Computed mutation rounds on a nanobody against an ABM domain-containing protein

The target is a bacterial ABM domain-containing protein.

Target sequence: MIVVVSQAWTKPGEEHAAAYVALSAEFGACFRDHPGYRGRRLVRGVEDRTHFTHLRYFDSVADYEECTQHPDYQDHLVAMYEHLQPYESYPREFLEVVLDEEGYQG

Starting nanobody, with both chains numbered straight through from their first residue: QVQLQESGGGLVQAGGSLRLSCAASGNTVDDWFVGWYRQAPGKEREFVAGILNGRTSYADSVKGRFTISRDNAKNTVYLQMNSLKPEDTAVYYCAAAEPDSFDLYWGQGTQVTVSS

The predicted pose of the binder on its target:
């Protein structure tokens, strides 16, 4: 199982952060039927409220590539750019999960 | 590495039109996001328009006046700017990102000056 980690910074203001989250939720539906998709987390900086990290889990890089080439997935990406601000370069990371434990269950 | 070269900037009177071109080299950008950003003196760089495949997005300030388009055979993206206003005066930058990335490659910029 791999995780794809990507970064985004929204423009200041809750309207941009909310729009980014909503668009991310909409495009996530494009992945749900793919047999190699394992889920995702979109997390927000506690201190920098414009900073978002997206963790997406797949069985393989090939499964990830199939998902991102899907036409419906791409429809939402273009809309996100008007809510984002340019930031320093943070390339996507492709990482292998080497320890997978259940977290705290509160 | 992809390289982006803007052209088509210049001086134009208010109400006029210009077409900017962003020629990509070093990689095809057919399935990449390509967008236009602008920076006026003393201001931050702002999104103007973007295209990803057949989908487009525009800043509110340019909707109905600007049109982004793509010619994949020439590996080039265009910004048609109509009904130009003095407020559109800025350096215009082309930017591109690989699929599923928000990490932008930038061009050098082209000056657009709209005189009243």
């Amino acid at each position: 199982m791999i995780v794809v980690v990507s970064q985004a910074w929204t423009k200041p203001g809750e309207e941009h952060a909310a729009a980014y989250v909503a668009l991310s939720a909409e495009f996530g539906a494009c992945f749900r039927d793919h047999p190699g998709y394992r889920g995702r987390r979109l997390v927000r900086g506690v201190e920098d409220r414009t900073h978002f990290t997206h963790l997406r889990y797949f069985d393989s890089v090939a499964d990830y590539e199939e998902c991102t080439q899907h036409p419906d997935y791409q429809d939402h990406l273009v809309a996100m750019y008007e809510h984002l601000q340019p930031y320093e370069s943070y390339p996507r990371e492709f990482l292998e999960v080497v320890l997978d434990e259940e977290g705290y269950q509160g | 590495q992809v390289q982006l070269q803007e052209s088509g900037g210049g001086l134009v009177q208010a109400g006029g039109s210009l077409r900017l071109s962003c020629a990509a080299s070093g990689n095809t950008v057919d399935d990449w996001f390509v967008g236009w950003y602008r920076q006026a003196p003393g201001k931050e760089r702002e999104f103007v328009a973007g295209i990803l495949n057949g989908r487009t997005s525009y800043a509110d300030s340019v909707k109905g006046r600007f049109t982004i388009s793509r010619d994949n055979a020439k590996n080039t993206v265009y910004l048609q700017m109509n009904s130009l206003k003095p407020e559109d005066t800025a350096v215009y930058y082309c930017a591109a990102a690989e699929p599923d990335s928000f990490d932008l490659y930038w061009g050098q910029g082209t000056q657009v000056t709209v005189s009243s």

All structures and binding outcomes here are computed; none has been measured in a lab.

1. The first round tries Y58F + F102L on the starting nanobody, which serves as the baseline. Tyr58, in CDR2, only brushes the target's Glu82. Phe102, in CDR3, is buried against the target's Ala8, Tyr20, Leu77, Met80, Tyr81 and Leu84. The binder with Y58F + F102L is predicted to be a much weaker hit than the baseline, which stays as it was. The model finds no trustworthy placement for the variant, so there are no new contacts to read. Leucine is smaller than phenylalanine and not aromatic, so it probably fills that greasy patch less well, though the two mutations aren't separated.

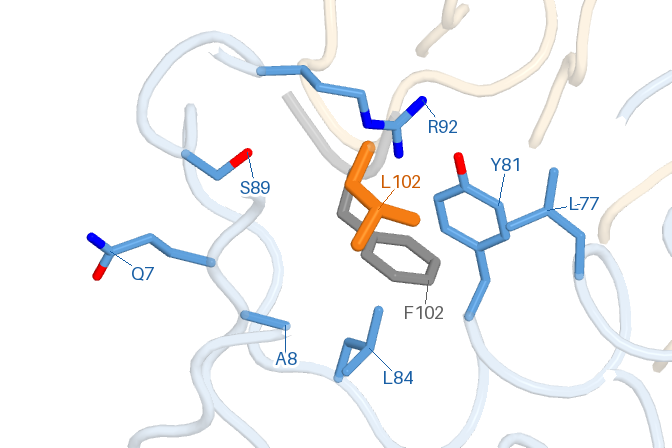
Close-up of F102L near the target's Ala8, Leu77, Tyr81 and Leu84, with the old side chain in gray, the new one in orange and the target's residues in blue. In every panel, a dashed line is a polar contact in that particular model; some don't hold up in repeat predictions, and the text doesn't count them.

2. Next comes F33I + S101G. The binder's Phe33, in CDR1, sits against the target's Val78 and Tyr81. Ser101, in CDR3, gives a backbone hydrogen bond to Tyr81 and rests on Arg92. Relative to the baseline, F33I + S101G is predicted to make the nanobody a far poorer binder of the target, so neither mutation is kept. Again the model can't settle on a dependable pose. One plausible reason is that isoleucine gives up the aromatic ring facing Tyr81, but S101G could matter just as much.

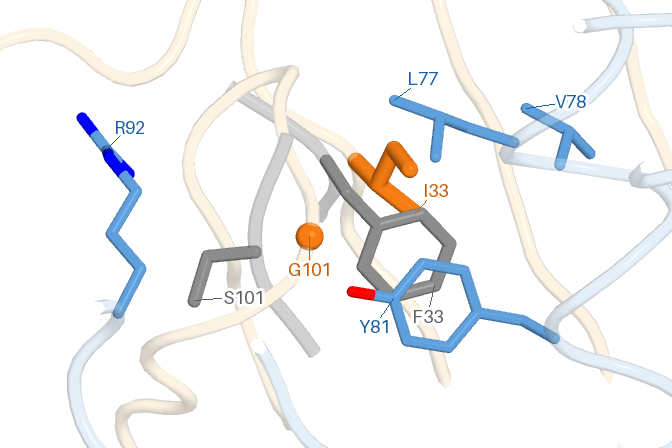
Close-up of F33I + S101G with the target's Leu77, Val78, Tyr81 and Arg92.

3. This round changes CDR2 twice, with G50M + S57T. Gly50 has only slight contact with the target's Val78, while Ser57 packs against Val78 and hydrogen-bonds to Glu82. A change is made to the binder: G50M + S57T. The predicted outcome for binding is a steep decline, and the baseline is unchanged. No reliable complex comes out of the modelling, so the contacts can't explain the drop. Methionine does put a long side chain where glycine had none, and crowding is a reasonable guess.

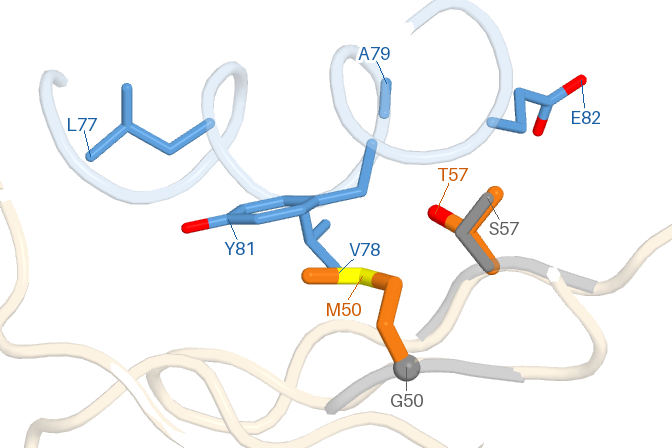
Close-up of S57T + G50M, with the variant laid onto the earlier design's pose, beside the target's Val78, Ala79, Tyr81 and Glu82.

4. Three neighbors in CDR3 change together: D100I + F102D + D103H. Asp100 forms a salt bridge with the target's Arg56, hydrogen-bonds to Tyr64 and Tyr73, and packs on Tyr64, Thr68 and Tyr73. Phe102 fills the greasy patch described in round 1, and Asp103 packs on and hydrogen-bonds to Ser89. What D100I + F102D + D103H produces, where the target is concerned, is much weaker predicted binding, and the baseline stands. In the new model Ile100 touches Glu65, Asp102 pairs with Arg92 and His103 leans on Pro91. Ser101 trades its backbone bond to Tyr81 for one to Arg92's backbone, and the binder's Trp106 loses Pro86. The new salt bridge probably can't make up for the charged and greasy contacts given up.

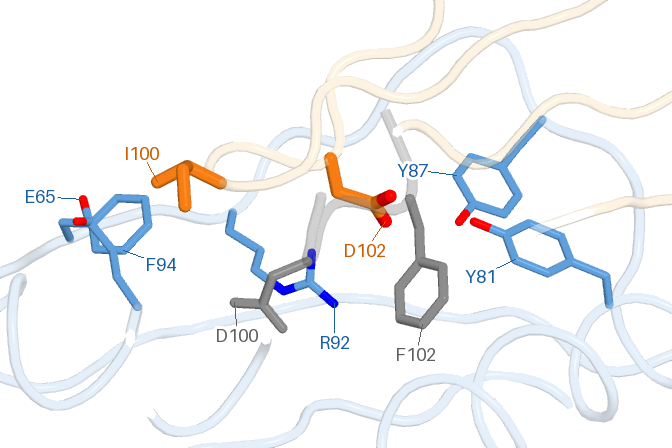
Close-up of F102D + D100I, with the old binder laid onto the new pose, and the target's Glu65, Tyr81, Tyr87, Arg92 and Phe94.

5. Here the mutations are L52D + S101E + F102R. Leu52, in CDR2, packs on the target's Gln74, Leu77 and Val78. Ser101 and Phe102 still have the contacts described above, with Tyr81 and Arg92 for the serine and the greasy patch for the phenylalanine. The interface score for L52D + S101E + F102R against the target is likely far worse than that of the baseline, so all three are dropped. The variant has no well-defined predicted pose. Two of the mutations put a charge where a greasy side chain met largely greasy surface, which likely costs binding, but the round can't apportion the loss.

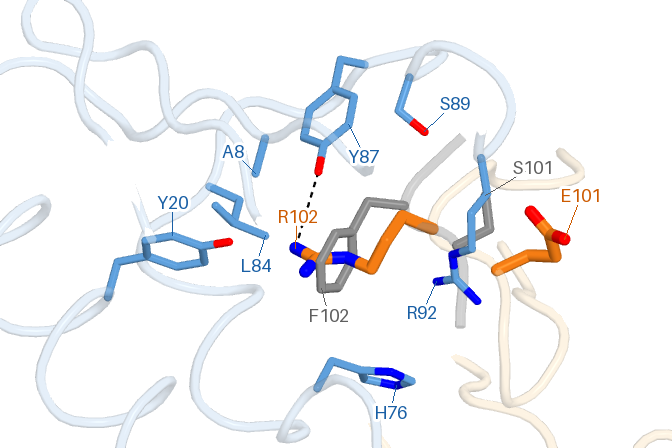
Close-up of F102R + S101E around the target's Ala8, Tyr20, Leu84, Ser89 and Arg92.

6. This one is F33M + D100Q. Phe33 packs on the target's Val78 and Tyr81, and Asp100 holds Arg56, Tyr64, Thr68 and Tyr73 as in round 4. Against the target, the F33M + D100Q variant is predicted to perform far worse than the baseline, which remains in place. The model offers no pose worth interpreting. Glutamine is close to aspartate in character but has no charge, so it can't form the salt bridge with Arg56, and that is a likely part of the loss.

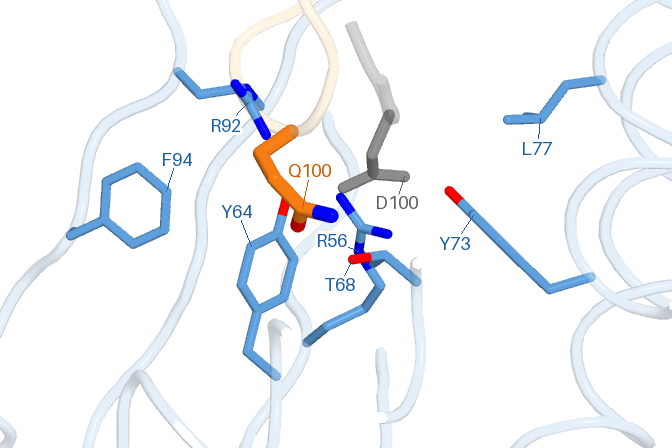
Close-up of D100Q, with the variant laid onto the earlier design's pose, near the target's Arg56, Tyr64, Thr68 and Tyr73.

7. Now CDR2 takes G54E + R55S + S57H. Gly54 has no steady contact with the target. Arg55 packs on and forms a salt bridge with Asp75, and Ser57 packs on Val78 and hydrogen-bonds to Glu82. The binder with G54E + R55S + S57H is predicted to be a stronger hit than the baseline, and it becomes the new baseline. Glu54 still touches nothing steadily. Ser55 keeps hold of Asp75 through a hydrogen bond, and His57 packs on Val78, Ala79 and Glu82 while still hydrogen-bonding to Glu82. Elsewhere, Leu104 gains Tyr81 and Ser101 loses its packing on Arg92. The larger histidine covering more of the helix is a likely contributor, though the three mutations aren't tested apart.

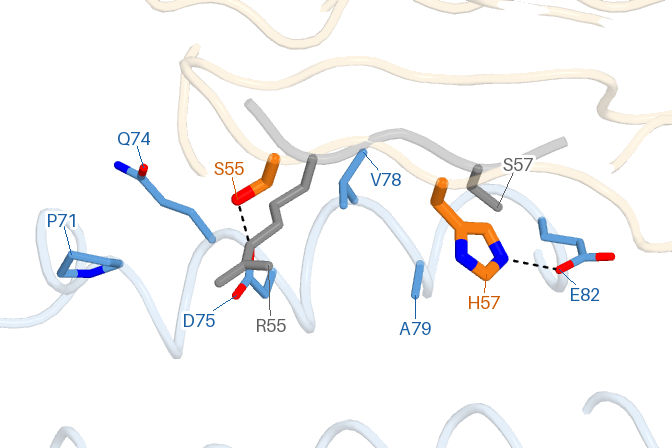
Close-up of S57H + R55S with the target's Gln74, Asp75, Val78, Ala79 and Glu82.

8. The next pair is G50N + D103G. Gly50 still makes only light contact with Val78. Asp103 now hydrogen-bonds to Ser89 and to the backbone of Tyr90, and packs on both. Relative to the baseline, G50N + D103G is predicted to make the nanobody a poorer binder of the target, so it isn't carried forward. Asn50 does gain packing on Val78 and a hydrogen bond to its backbone, while Gly103 keeps only loose contact with Tyr87 through Tyr90. Ser55 picks up Val78 and Trp106 picks up Tyr87, but Leu52 loses Val78 and Phe102 loses Tyr20. With gains and losses on both sides, the contacts don't clearly explain the result.

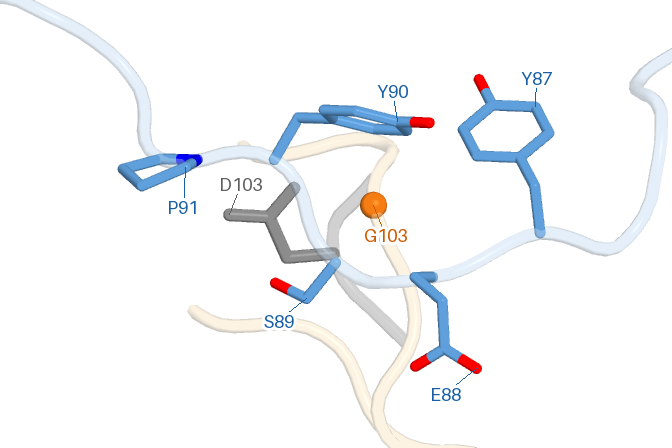
Close-up of D103G beside the target's Tyr87, Glu88, Ser89, Tyr90 and Pro91.

9. This round combines H57L + L104W. His57 packs on the target's Val78, Ala79 and Glu82 and hydrogen-bonds to Glu82, while Leu104, in CDR3, packs on Tyr81. A change is made to the binder: H57L + L104W. The predicted outcome for binding is a large decline, and the baseline is kept. The modelled complex is too uncertain to yield contacts. Leucine can't offer Glu82 a side-chain hydrogen bond, which may be part of the cost; the much bulkier tryptophan may be another.

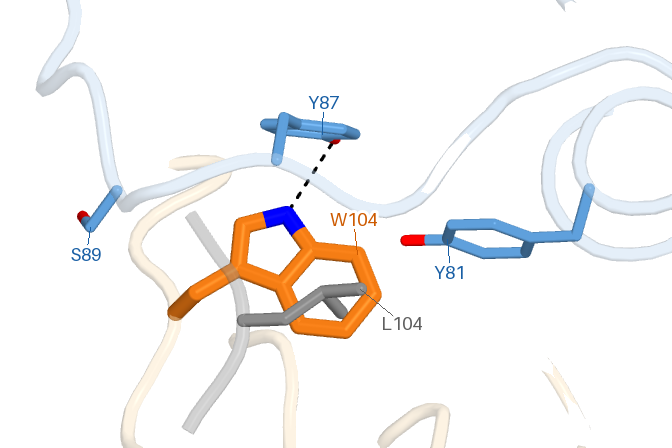
Close-up of L104W near the target's Tyr81, Tyr87 and Ser89.

10. Three mutations arrive at once: L52P + S55Q + A97P. Leu52 packs on Gln74, Leu77 and Val78 of the target, Ser55 packs on and hydrogen-bonds to Asp75, and Ala97, in CDR3, has a faint contact with Tyr81. What L52P + S55Q + A97P produces, where the target is concerned, is far weaker predicted binding, so the baseline doesn't move. No credible pose emerges. Proline restricts the backbone, and adding one to each of two loops may well disturb their shape, but the round can't isolate that from S55Q.

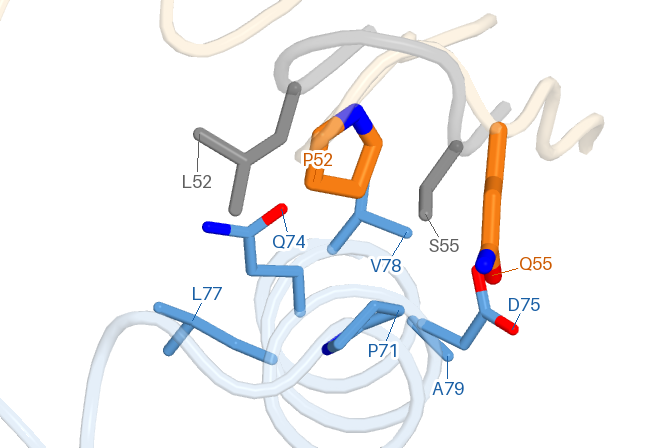
Close-up of L52P + S55Q, with the variant laid onto the earlier design's pose, and the target's Gln74, Asp75, Leu77 and Val78.

11. CDR2 is changed again, with L52E + H57Y. The leucine covers the target's Gln74, Leu77 and Val78; the histidine covers Val78, Ala79 and Glu82 and hydrogen-bonds to the last. The interface score for L52E + H57Y against the target is likely far worse than that of the baseline, and both mutations are discarded. The prediction gives no firm binding position. A charged glutamate is a poor replacement for leucine against Leu77 and Val78, which is a likely factor, while the share due to H57Y is unknown.

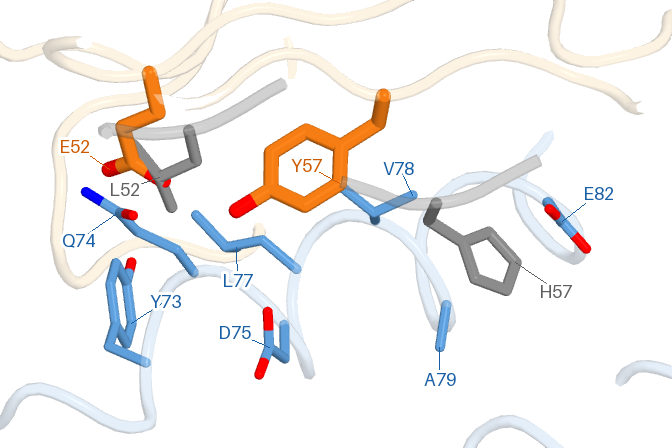
Close-up of L52E + H57Y with the target's Gln74, Leu77, Val78, Ala79 and Glu82.

12. A milder pair follows: T56V + L104I. Thr56, in CDR2, has marginal contact with the target's Val78, and Leu104 packs on Tyr81. Against the target, the T56V + L104I variant is predicted to perform about on par with the baseline, so the baseline is left alone. Val56 has the same marginal contact as before. Ile104 keeps Tyr81 and adds Pro86, while Phe102 loses Tyr20 and Met80. Leucine and isoleucine are similar in size and greasiness, which fits a near-neutral result.

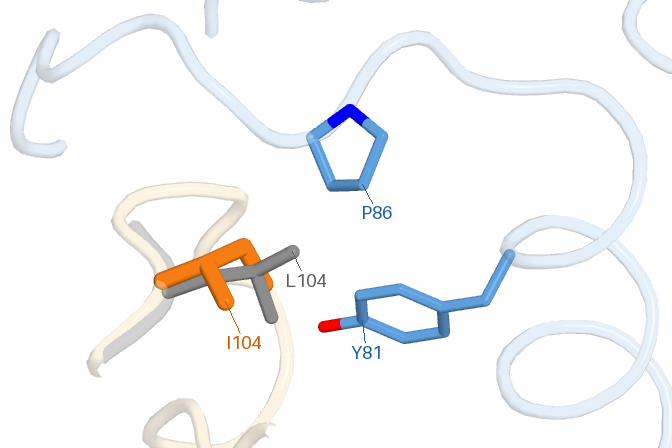
Close-up of L104I with the target's Tyr81 and Pro86.

13. Here the mutations are F33W + H57R. Phe33 packs on Val78 and Tyr81, and His57 has its contacts with Val78, Ala79 and Glu82. The binder with F33W + H57R is predicted to be a much weaker hit than the baseline, which is retained. Trp33 keeps both of the old contacts. Arg57 still packs on Val78 and Ala79 but no longer engages Glu82. The whole binder shifts, with Phe47 losing Tyr81 and Glu82 and Leu52 losing Val78. Both new side chains are larger than the old ones, and that may be what disturbs the fit.

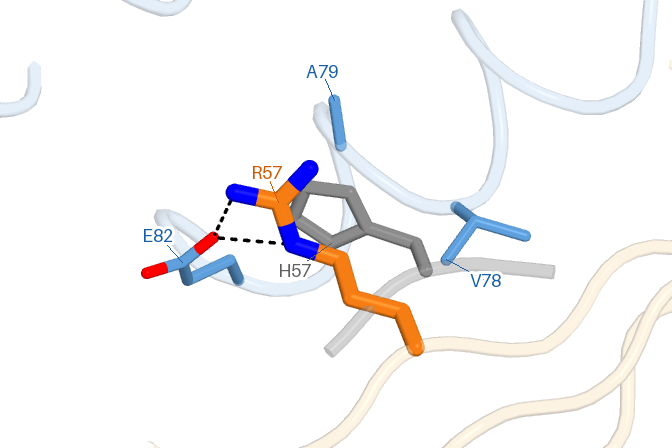
Close-up of H57R beside the target's Val78, Ala79 and Glu82.

14. CDR3 now takes P99I + S101D. Pro99 gives a backbone hydrogen bond to the target's Arg92, and Ser101 gives one to Tyr81. Relative to the baseline, P99I + S101D is predicted to make the nanobody a better binder of the target, and it becomes the new baseline. Ile99 keeps its backbone bond and adds packing on Thr68 and Gln74. Asp101 also keeps its backbone bond and now packs on Arg92. In exchange, Asp100 loses a salt bridge with Arg92 and Phe102 loses Met80. A negative side chain beside the positive Arg92 is a sensible match, but Ile99's added packing may matter as much.

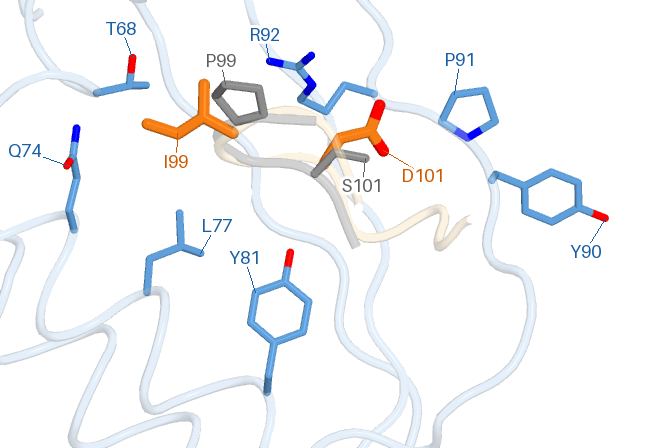
Close-up of P99I + S101D with the target's Thr68, Gln74, Tyr81 and Arg92.

15. The next mutations are D100W + D101Y. Asp100 has its salt bridge with Arg56, its hydrogen bonds to Tyr64 and Tyr73, and its packing around Thr68. Asp101 bonds to Tyr81 through its backbone and packs on Arg92. A change is made to the binder: D100W + D101Y. The predicted outcome for binding is a decline, and the baseline holds. Trp100 packs on Tyr64, Glu65 and Thr68, and Tyr101 touches only Pro91. Ile99 swaps Thr68 for Leu77, and Phe102 loses Ala8 and Leu84. Two aromatic rings add bulk but can't replace the negative charges facing the two arginines, which probably explains part of the loss.

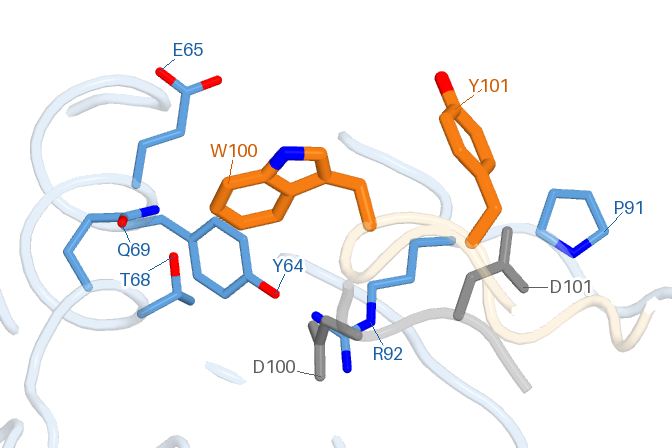
Close-up of D100W + D101Y, with the old binder laid onto the new pose, and the target's Tyr64, Glu65, Thr68, Pro91 and Arg92.

16. This round is A59V + D103A. Ala59, at the end of CDR2, has minimal contact with the target's Glu82. Asp103 hydrogen-bonds to Ser89 and packs on Ser89, Tyr90 and Pro91. What A59V + D103A produces, where the target is concerned, is tighter predicted binding, so this variant becomes the new baseline. Val59 now packs on Glu82, while Ala103 keeps only Pro91. Valine's extra size may help a little, but the contacts alone don't explain why losing the aspartate's hydrogen bond is tolerated.

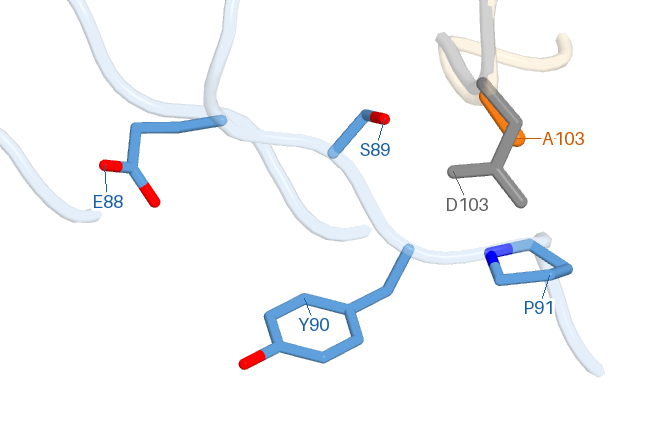
Close-up of D103A near the target's Glu88, Ser89, Tyr90 and Pro91.

17. Now F33I + D101E. Phe33 packs on Val78 and Tyr81. Asp101 bonds to Tyr81 through its backbone, while its side chain hydrogen-bonds to the backbone of Arg92 and packs on that residue. The interface score for F33I + D101E against the target is likely worse than that of the baseline, so the pair is set aside. Ile33 and Glu101 keep all of those contacts, and Glu101 even adds Pro91. Leu52 gains Val78, but Ile99 loses Gln74 and Asp100 loses its packing on Tyr64 and Thr68. Glutamate has the same charge as aspartate but is longer, which may unsettle its CDR3 neighbors.

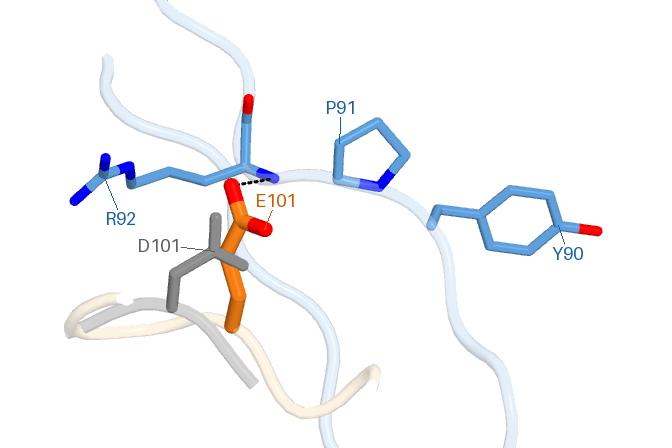
Close-up of D101E with the target's Tyr90, Pro91 and Arg92.

18. The mutations here are V59E + D100Y + L104Y. Val59 packs on the target's Glu82, Asp100 has its contacts with Arg56, Tyr64, Thr68 and Tyr73, and Leu104 lies loosely near Tyr81, Pro86 and Ser89. Against the target, the V59E + D100Y + L104Y variant is predicted to perform far worse than the baseline, which stays as it is. Tyr100 packs on Thr68, Tyr73, Leu77 and Arg92 and hydrogen-bonds to Thr68's backbone, but its link to Arg56 is gone. Tyr104 packs on Tyr81 and Pro86, Leu52 gains Val78, and Glu59 hardly meets Glu82. Glu98 loses its salt bridge with Arg92, and Ile99 loses Thr68 and Gln74. The lost charge pairing with both arginines is a likely cause.

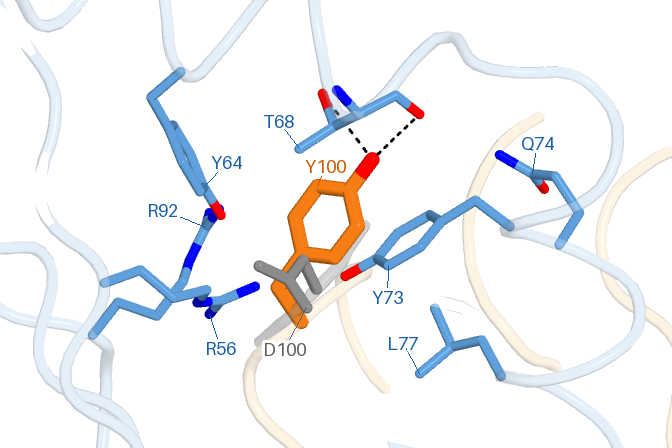
Close-up of D100Y with the target's Arg56, Thr68, Tyr73, Leu77 and Arg92.

The best design overall is the one from round 16, which carries G54E + R55S + S57H + A59V + P99I + S101D + D103A. It is predicted to bind far better than the starting nanobody.

Final sequence: QVQLQESGGGLVQAGGSLRLSCAASGNTVDDWFVGWYRQAPGKEREFVAGILNESTHYVDSVKGRFTISRDNAKNTVYLQMNSLKPEDTAVYYCAAAEIDDFALYWGQGTQVTVSS

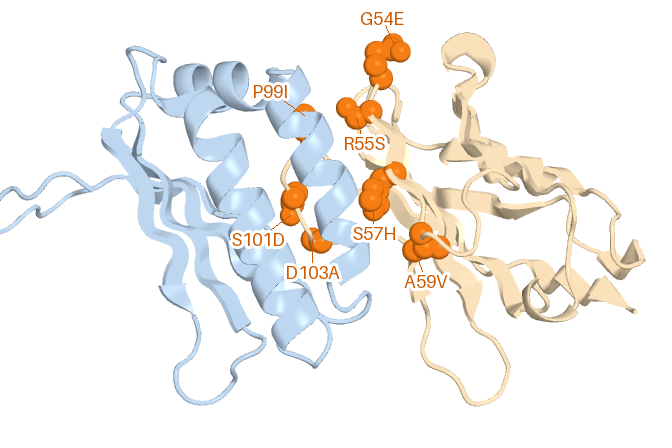
The whole final complex, with the target in pale blue, the binder in pale orange and the side chains that differ from the start shown as orange spheres.

So what does this target want from a binder? The predictions favor a greasy center with charged and polar contacts around it. Phe102 belongs in the center, against Ala8, Leu77, Tyr81 and Leu84, and Leu52 belongs beside it on Gln74 and Leu77. Leucine, aspartate and arginine at 102, and proline or either acid at 52, appear only in rounds that lose badly. Phe33 is also best left alone: isoleucine, methionine and tryptophan all come up in losing pairs, though never by themselves.

Around that center, the target's arginines favor acids. Asp100 pairs with Arg56 and hydrogen-bonds to Tyr64 and Tyr73, and no round replacing it holds up, whether with isoleucine, glutamine, tryptophan or tyrosine. Glu98 and Asp101 face Arg92. At 101 the shorter acid looks preferable to glutamate, with the caveat that F33I came along in that comparison.

On the helix side, His57 suits Val78, Ala79 and Glu82, while threonine, leucine, tyrosine and arginine there all sit in losing combinations. Ser55 does well against Asp75, Ile99 against Thr68 and Gln74, and a small greasy Val59 against Glu82. Position 103 seems not to need its aspartate, since alanine is part of a gain, and position 104 tolerates isoleucine.

What to avoid, then, is charge in the greasy center, loss of the acid facing Arg56, and added side chains at Gly50, where both attempts decline. Most of these mutations were tested in company, so treat each single-position lesson as a good first guess, not a settled rule.